The target is a CP12 domain-containing protein from the cyanobacterium Leptolyngbya, or possibly one domain of it. The site is a largely helical surface with an adjoining loop.

Target sequence: MAHATGNVTIEQRLNTLIESAHDVCSTNGTISDDCAAAWDAVEEVQAEISHRRSAVKTSLTVFCDDNPDAPECRIYDV

The binder is a nanobody (VHH) of 114 residues, numbered sequentially rather than by an antibody scheme.

Starting sequence: QVQLVESGGGLVQVGGSLRLSCVVSGSIFSNYHVGWYRQAPGKRREMVADILSSGKTGYAGSVKGRFTISRDNAKKTSYLQMNNVKPEDTGVYYCRLFGVETYWGQGTQVTVSS

Predicted complex (target, then binder):
């Protein structure tokens, strides 16, 4: 879908899921099936973010070994 | 570098009270959510309470009315006030700071004795 309007980052989607999970668990109880499913969805997105960050780091590391002067490789802190 | 340091665990008598603290070092806290979890021997880790960055709180049914979670963004600290403790509250209590990333504390032992 188009990136230009209503842009929602994966991090923003995660926060929405967390708030939704909290609300479901408050309404239906922390041991309810709906509560468990909601937190499973949160954990799935957290894992996706971690995977994406690991992949980006690996690619950037290789690129920077070959291109140490590139703007992407000149940062004060990581 | 984000680190979580838990304190306040120990031995407490049935019906007594104990306050756990989780201090977060580093530049993040206010936009993250905090959860307190516990794990009894031979059991799975379970969520006890959470407090969202908005201040919304939630509790497991087994602790509702007895435990209170809070946070102080200025001190980058979350508290879990445990009142009227029961033997089933015995376990290792973990603080979790979560958002785009998840960070766990080392755990602090709470032992409820009769």
């Amino acid at each position: 879908m188009a990136h230009a309007t209503g842009n929602v980052t994966i991090e923003q989607r995660l926060n929405t899921l967390i708030e939704s999970a909290h609300d479901v668990c408050s309404t239906n109880g922390t041991i309810s099936d709906d509560c468990a499913a909601a937190w499973d969805a949160v954990e799935e997105v957290q894992a996706e973010i971690s995977h994406r960050r690991s992949a980006v780091k690996t690619s950037l590391t290789v690129f920077c070994d070959d291109n140490p002067d590139a703007p992407e490789c000149r940062i004060y802190d990581v | 570098q984000v680190q979580l340091v838990e304190s306040g665990g120990g031995l407490v008598q049935v019906g007594g009270s104990l306050r756990l603290s989780c201090v977060v070092s580093g530049s993040i806290f206010s936009n993250y959510h905090v959860g307190w979890y516990r794990q009894a021997p031979g059991k799975r880790r379970e969520m006890v309470a959470d407090i969202l960055s908005s201040g919304k709180t939630g509790y497991a049914g087994s602790v509702k009315g007895r435990f209170t979670i809070s946070r102080d963004n200025a001190k980058k600290t979350s508290y879990l006030q445990m009142n009227n403790v029961k033997p089933e509250d015995t376990g290792v209590y973990y603080c979790r700071l979560f958002g785009v990333e998840t960070y766990w504390g080392q755990g602090t032992q709470v032992t409820v004795s009769s």

All structures and binding outcomes here are computer predictions, not measurements. Each candidate is made from, and compared with, the template, meaning the best design so far. The first template is the starting design, which has no reliable placement on the target.

## Candidate 1

Q: Is the L52F, K56W variant predicted to outperform the template at binding?

A: No, it underperforms in the model. Both substitutions put aromatic rings into the binder's CDR2, and one removes a positive charge. Neither design docks convincingly, so contacts cannot explain the difference.

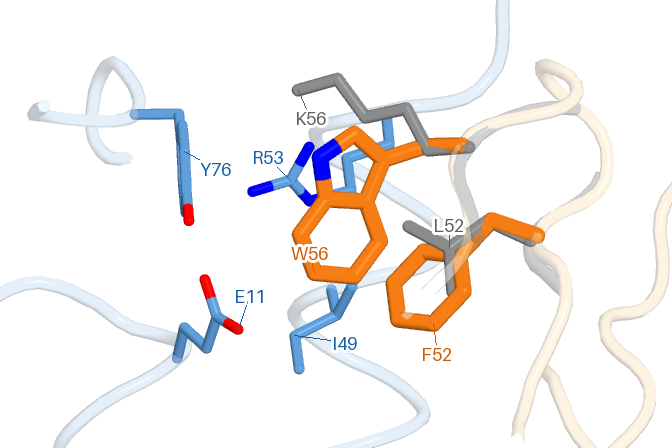
L52F and K56W, with the old binder overlaid on the new pose, show old side chains in gray, new ones in orange and target Glu11, Ile49, Arg53 and Tyr76 in blue. The close-ups each come from a single predicted structure, whose polar contacts are dashed; the text follows the consensus of the predictions, so the two can differ.

## Candidate 2

Q: Is L52K with G99R a neutral change for predicted binding?

A: No, it is computed to be detrimental. Positive charges in CDR2 and CDR3 might seem suited to an acidic target, but the binder still finds no dependable position, leaving the cause unclear.

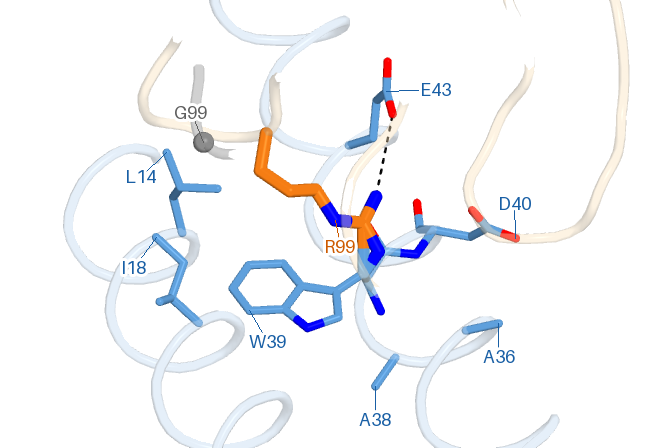
G99R is shown with target residues including Leu14, Ile18, Trp39, Asp40 and Glu43.

## Candidate 3

Q: Do R96K and G99Y weaken the modelled interaction between binder and target?

A: No, the predicted interaction tightens, and a credible pose emerges. In CDR3, binder Tyr99 rests against target Leu14 and Asn15, while its backbone hydrogen-bonds to target Gln46. Binder Lys96 has no consistent partner. Replacing a flexible glycine may steady the loop, though the two substitutions are not tested apart. Both enter the template.

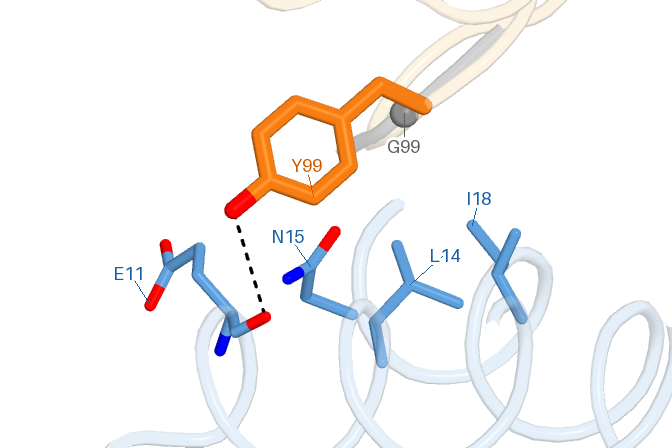
G99Y is shown with target Glu11, Leu14, Asn15 and Ile18.

## Candidate 4

Q: Is predicted binding lower or higher after D50Y?

A: Much lower. Binder Asp50, in CDR2, hydrogen-bonds to target His22, and with tyrosine there the pose becomes uncertain. In this template, the ring may be hard to accommodate where a short polar side chain fits.

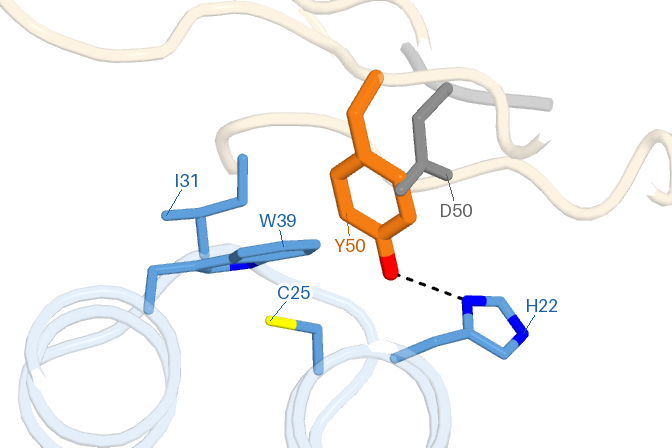
D50Y is shown with target His22, Cys25, Ile31 and Trp39.

## Candidate 5

Q: Are H33A and G58N expected to weaken binding?

A: Yes, the model has them weakening it severely. Binder His33, in CDR1, lies against target Ile18, while binder Gly58, in CDR2, only grazes target His22 and Ser26. The variant has no trustworthy pose. Alanine may be too short to cover Ile18, but this pair alone cannot assign the blame.

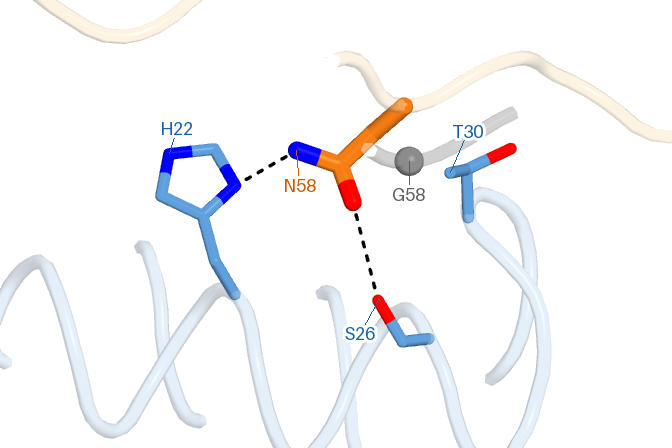
G58N is shown with target His22, Ser26 and Thr30.

## Candidate 6

Q: Hypothetically, would Y99N make this binder worse or better at binding?

A: Neither, by the prediction. Binder Asn99 gives up the tyrosine's packing on target Leu14 and Asn15 but keeps the backbone hydrogen bond to target Gln46. This suggests that the main chain's position matters more here than the ring. The template keeps Tyr99.

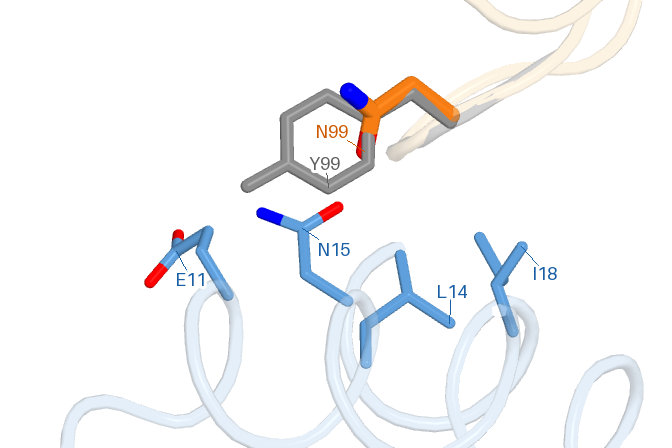
Y99N is shown with target Glu11, Leu14, Asn15 and Ile18.

## Candidate 7

Q: Does the L52F variant outperform the template in predicted binding?

A: No, it is modelled to bind less well. Binder Leu52 sits against target His22, whereas the phenylalanine variant cannot be placed reliably. Both side chains are hydrophobic, so the difficulty is probably the ring's size or shape.

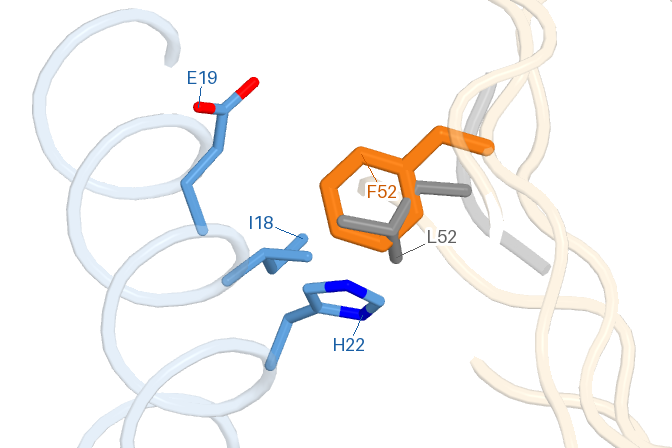
L52F is shown with target Ile18, Glu19 and His22.

## Candidate 8

Q: Is H33Y with Y99G neutral as far as computed binding goes?

A: No, it is predicted to be detrimental. In the template, binder His33 meets target Ile18, and binder Tyr99 meets target Leu14, Asn15 and Gln46. The variant has no settled pose. A larger ring at 33 could crowd the helix, or glycine could loosen CDR3, and the effects cannot be separated.

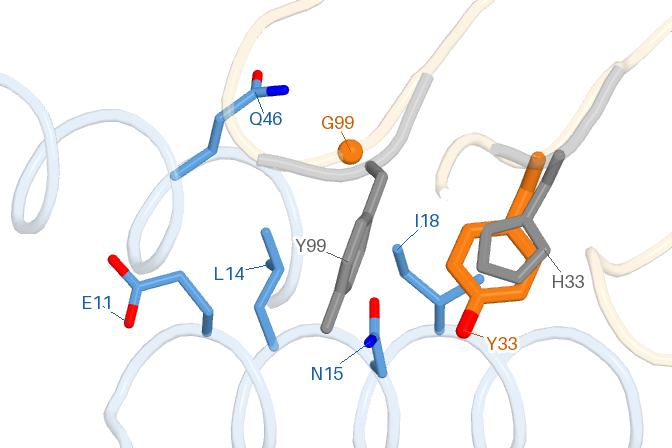
Y99G and H33Y are shown with target Glu11, Leu14, Asn15, Ile18 and Gln46.

## Candidate 9

Q: Do T57N and G58S weaken the predicted interaction?

A: Yes, it weakens in the model. Binder Thr57 hydrogen-bonds to target His22 through its backbone, and neighbouring Gly58 brushes target His22 and Ser26. Asparagine has the same backbone groups, so the resulting uncertainty in the pose may reflect a change in the shape of CDR2.

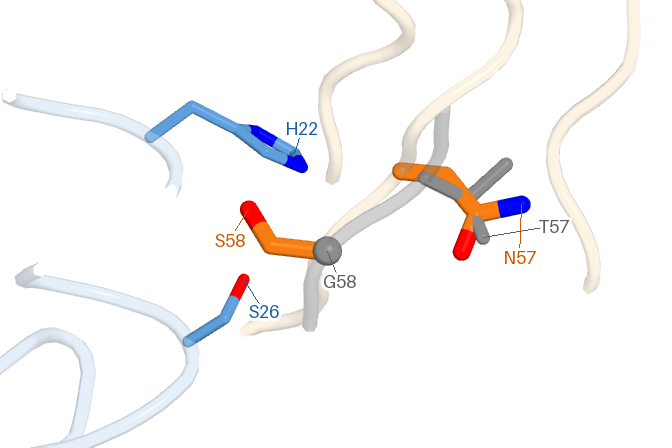
T57N and G58S are shown with target His22 and Ser26.

## Candidate 10

Q: Is modelled binding lower or higher after K56E?

A: Far lower in the prediction. Binder Lys56, in CDR2, forms salt bridges with target Glu19 and Asp23 and leans on target His22. Glutamate brings a negative charge to that acidic patch, and repulsion is the likely reason no convincing pose remains.

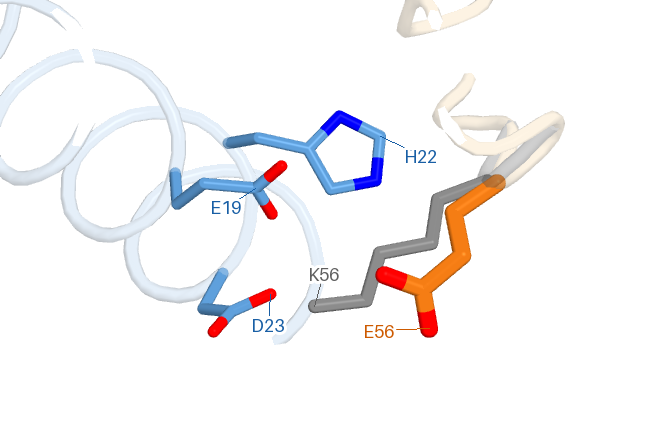
K56E, overlaid on the earlier design's pose, is shown with target Glu19, His22 and Asp23.

## Candidate 11

Q: Does G58N alone weaken predicted binding?

A: No, binding looks essentially unaffected in the model. Binder Asn58 presses on target His22 and Ser26, which glycine hardly reaches, but binder Ala60 loses contact with target Thr30. The gain and loss may cancel, and the template keeps Gly58. This tolerance points to H33A as the likelier culprit in candidate 5.

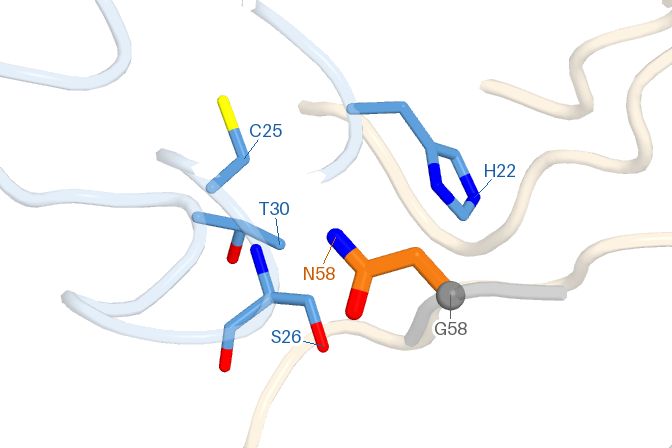
G58N is shown with target His22, Cys25, Ser26 and Thr30.

## Candidate 12

Q: Hypothetically, would L52K make this binder worse or better at binding?

A: Much worse, according to the prediction. Binder Leu52 packs against target His22, and with lysine the docking becomes unreliable despite the acidic residues nearby. Taken with L52F, this suggests that the position prefers a compact hydrophobic side chain to either a charge or a ring.

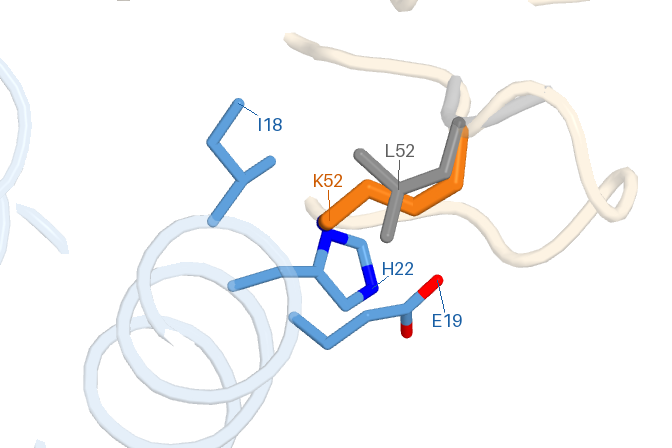
L52K, overlaid on the earlier design's pose, is shown with target Ile18, Glu19 and His22.

## Candidate 13

Q: Is the H33K, S54R variant expected to outperform the template at binding?

A: No, its predicted binding falls far short. Binder His33 covers target Ile18, and binder Ser54, in CDR2, skims target Glu19. Arginine could in principle pair with that glutamate, but no dependable pose results. Lysine may be a poor partner for hydrophobic Ile18, although neither substitution is tested alone.

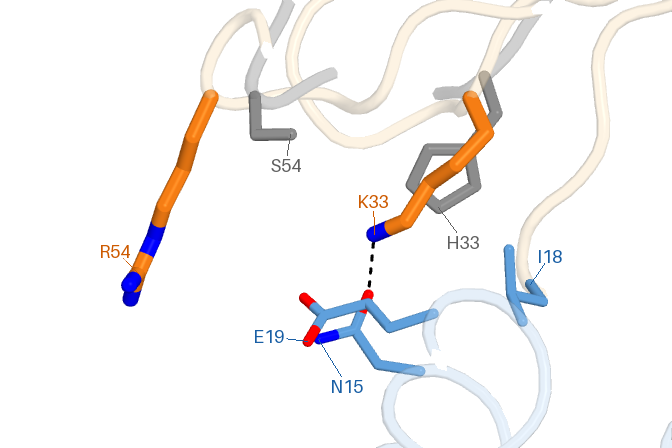
H33K and S54R are shown with target Asn15, Ile18 and Glu19.

## Candidate 14

Q: Is K56R with Y99L a neutral change for modelled binding?

A: No, it is predicted to be highly detrimental, and the pose is no longer secure. Arginine keeps the charge that binder Lys56 offers target Glu19 and Asp23, but with a broader tip. Leucine replaces binder Tyr99 beside target Leu14 and Asn15. Since asparagine is tolerated at 99, losing the ring is unlikely to be the whole explanation, and either new side chain may fit badly.

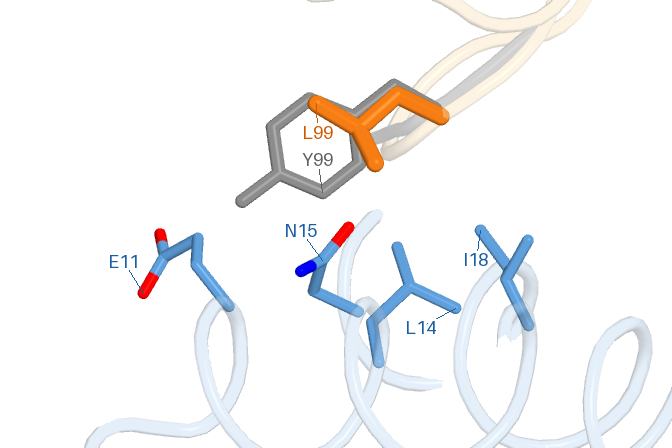
Y99L, overlaid on the earlier design's pose, is shown with target Glu11, Leu14, Asn15 and Ile18.

## Candidate 15

Q: Do F98T and V100L weaken the computed interaction?

A: No, the predicted interaction tightens. In CDR3, binder Phe98 packs against target Ile18 and Trp39, while the smaller, polar Thr98 keeps Trp39 and adds a hydrogen bond to target Gln46. Binder Val100 rests on target Leu14, whereas Leu100 lightly touches Glu11, Leu14, Gln46, Ile49 and Arg53.

Elsewhere, binder Met47 gains a backbone hydrogen bond to target Thr30, and binder Asp50 now packs against target His22, while binder Thr57 loses its backbone bond to His22. The benefit may therefore come partly from a resettling of the interface. Both substitutions join the template.

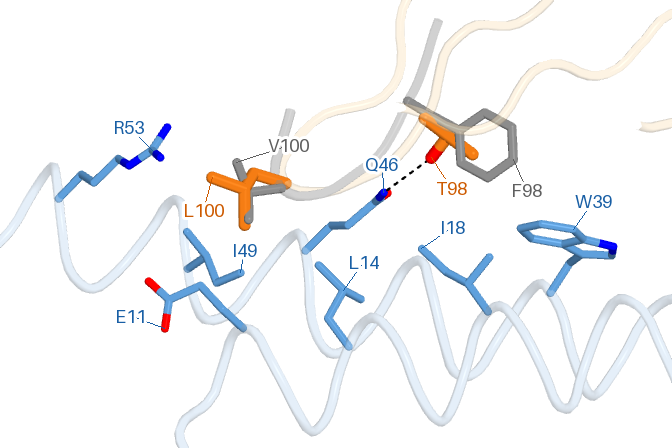
V100L and F98T are shown with target Glu11, Leu14, Ile18, Trp39, Gln46, Ile49 and Arg53.

## Candidate 16

Q: On the current template, is predicted binding lower or higher after D50Y?

A: Higher, in the model. Binder Asp50 touches and hydrogen-bonds to target His22, whereas Tyr50 lies against His22 and Ser26 and hydrogen-bonds to Asp23. The pose shifts. Binder Arg44 reaches target Ile31, binder Met47 trades packing on target Thr30 and Trp39 for His22, and binder Lys56 leaves His22 while gaining a salt bridge to target Glu19.

The same substitution fares very poorly in candidate 4. Only positions 98 and 100 differ between the two templates, so the altered CDR3 presumably permits a pose with room for the ring. Tyr50 is carried forward.

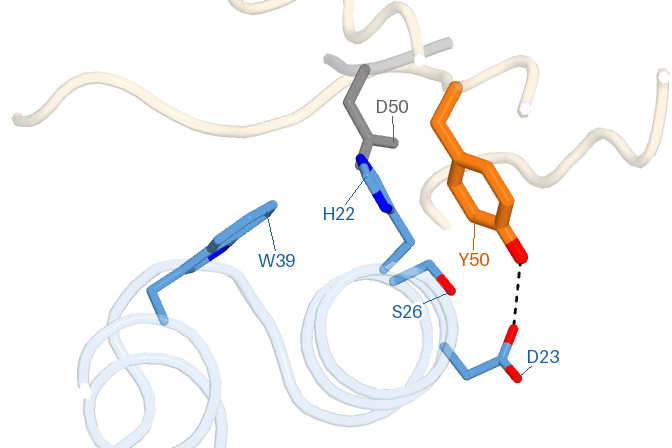
D50Y is shown with target His22, Asp23, Ser26 and Trp39.

## Candidate 17

Q: Is L100V expected to weaken binding?

A: No, predicted binding looks about the same. Binder Val100 packs against target Ile49 in place of leucine's scattered light contacts. Either side chain serves in this template, which hints that F98T is the more important half of candidate 15. Leu100 stays.

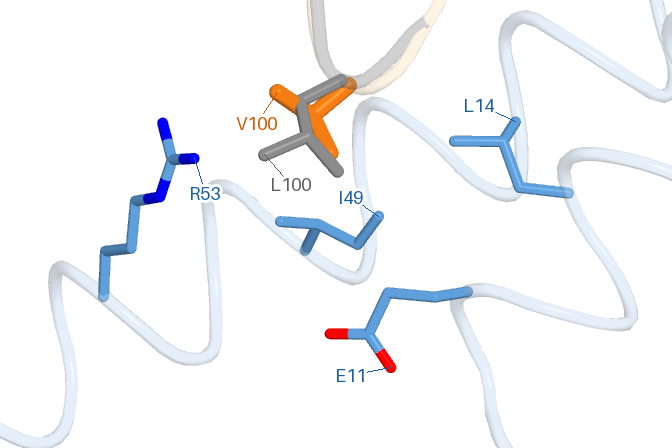
L100V is shown with target Glu11, Leu14, Ile49 and Arg53.

## The resulting design

The best design overall is candidate 16, carrying D50Y, R96K, F98T, G99Y and V100L. It is predicted to bind far better than the starting design, with moderate confidence in the interface.

Final sequence: QVQLVESGGGLVQVGGSLRLSCVVSGSIFSNYHVGWYRQAPGKRREMVAYILSSGKTGYAGSVKGRFTISRDNAKKTSYLQMNNVKPEDTGVYYCKLTYLETYWGQGTQVTVSS

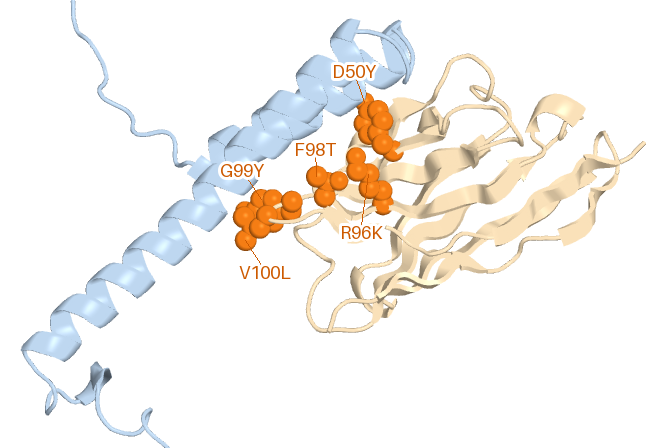
The final complex shows the target in pale blue, the binder in pale orange and side chains that differ from the start as orange spheres.

## What this target wants

The predictions favor a positive charge at binder position 56, where lysine pairs with target Glu19 and Asp23. Beside it, they favor compact, hydrophobic Leu52 against target Glu19 and His22. Binder Tyr50 covers target His22 and Ser26 and bonds to Asp23, but is favored only with the revised CDR3. From the framework, binder Met47 contacts target His22, Cys25 and Thr30, and Arg44 meets target Ile31.

Around target Ile18, the models favor moderately sized side chains: binder His33, which also hydrogen-bonds to target Asn15, and Thr98, which packs against Ile18 in the final pose. Target Gln46 takes hydrogen bonds from binder Thr102 and the backbone of position 99, where tyrosine and asparagine perform alike. Position 100 accepts leucine or valine.

The predictions argue against glutamate at 56 and against lysine or phenylalanine at 52. They also counsel keeping His33, although it is only ever replaced alongside another substitution. A substitution disfavored in one template can be worth trying again once another part of the interface has changed.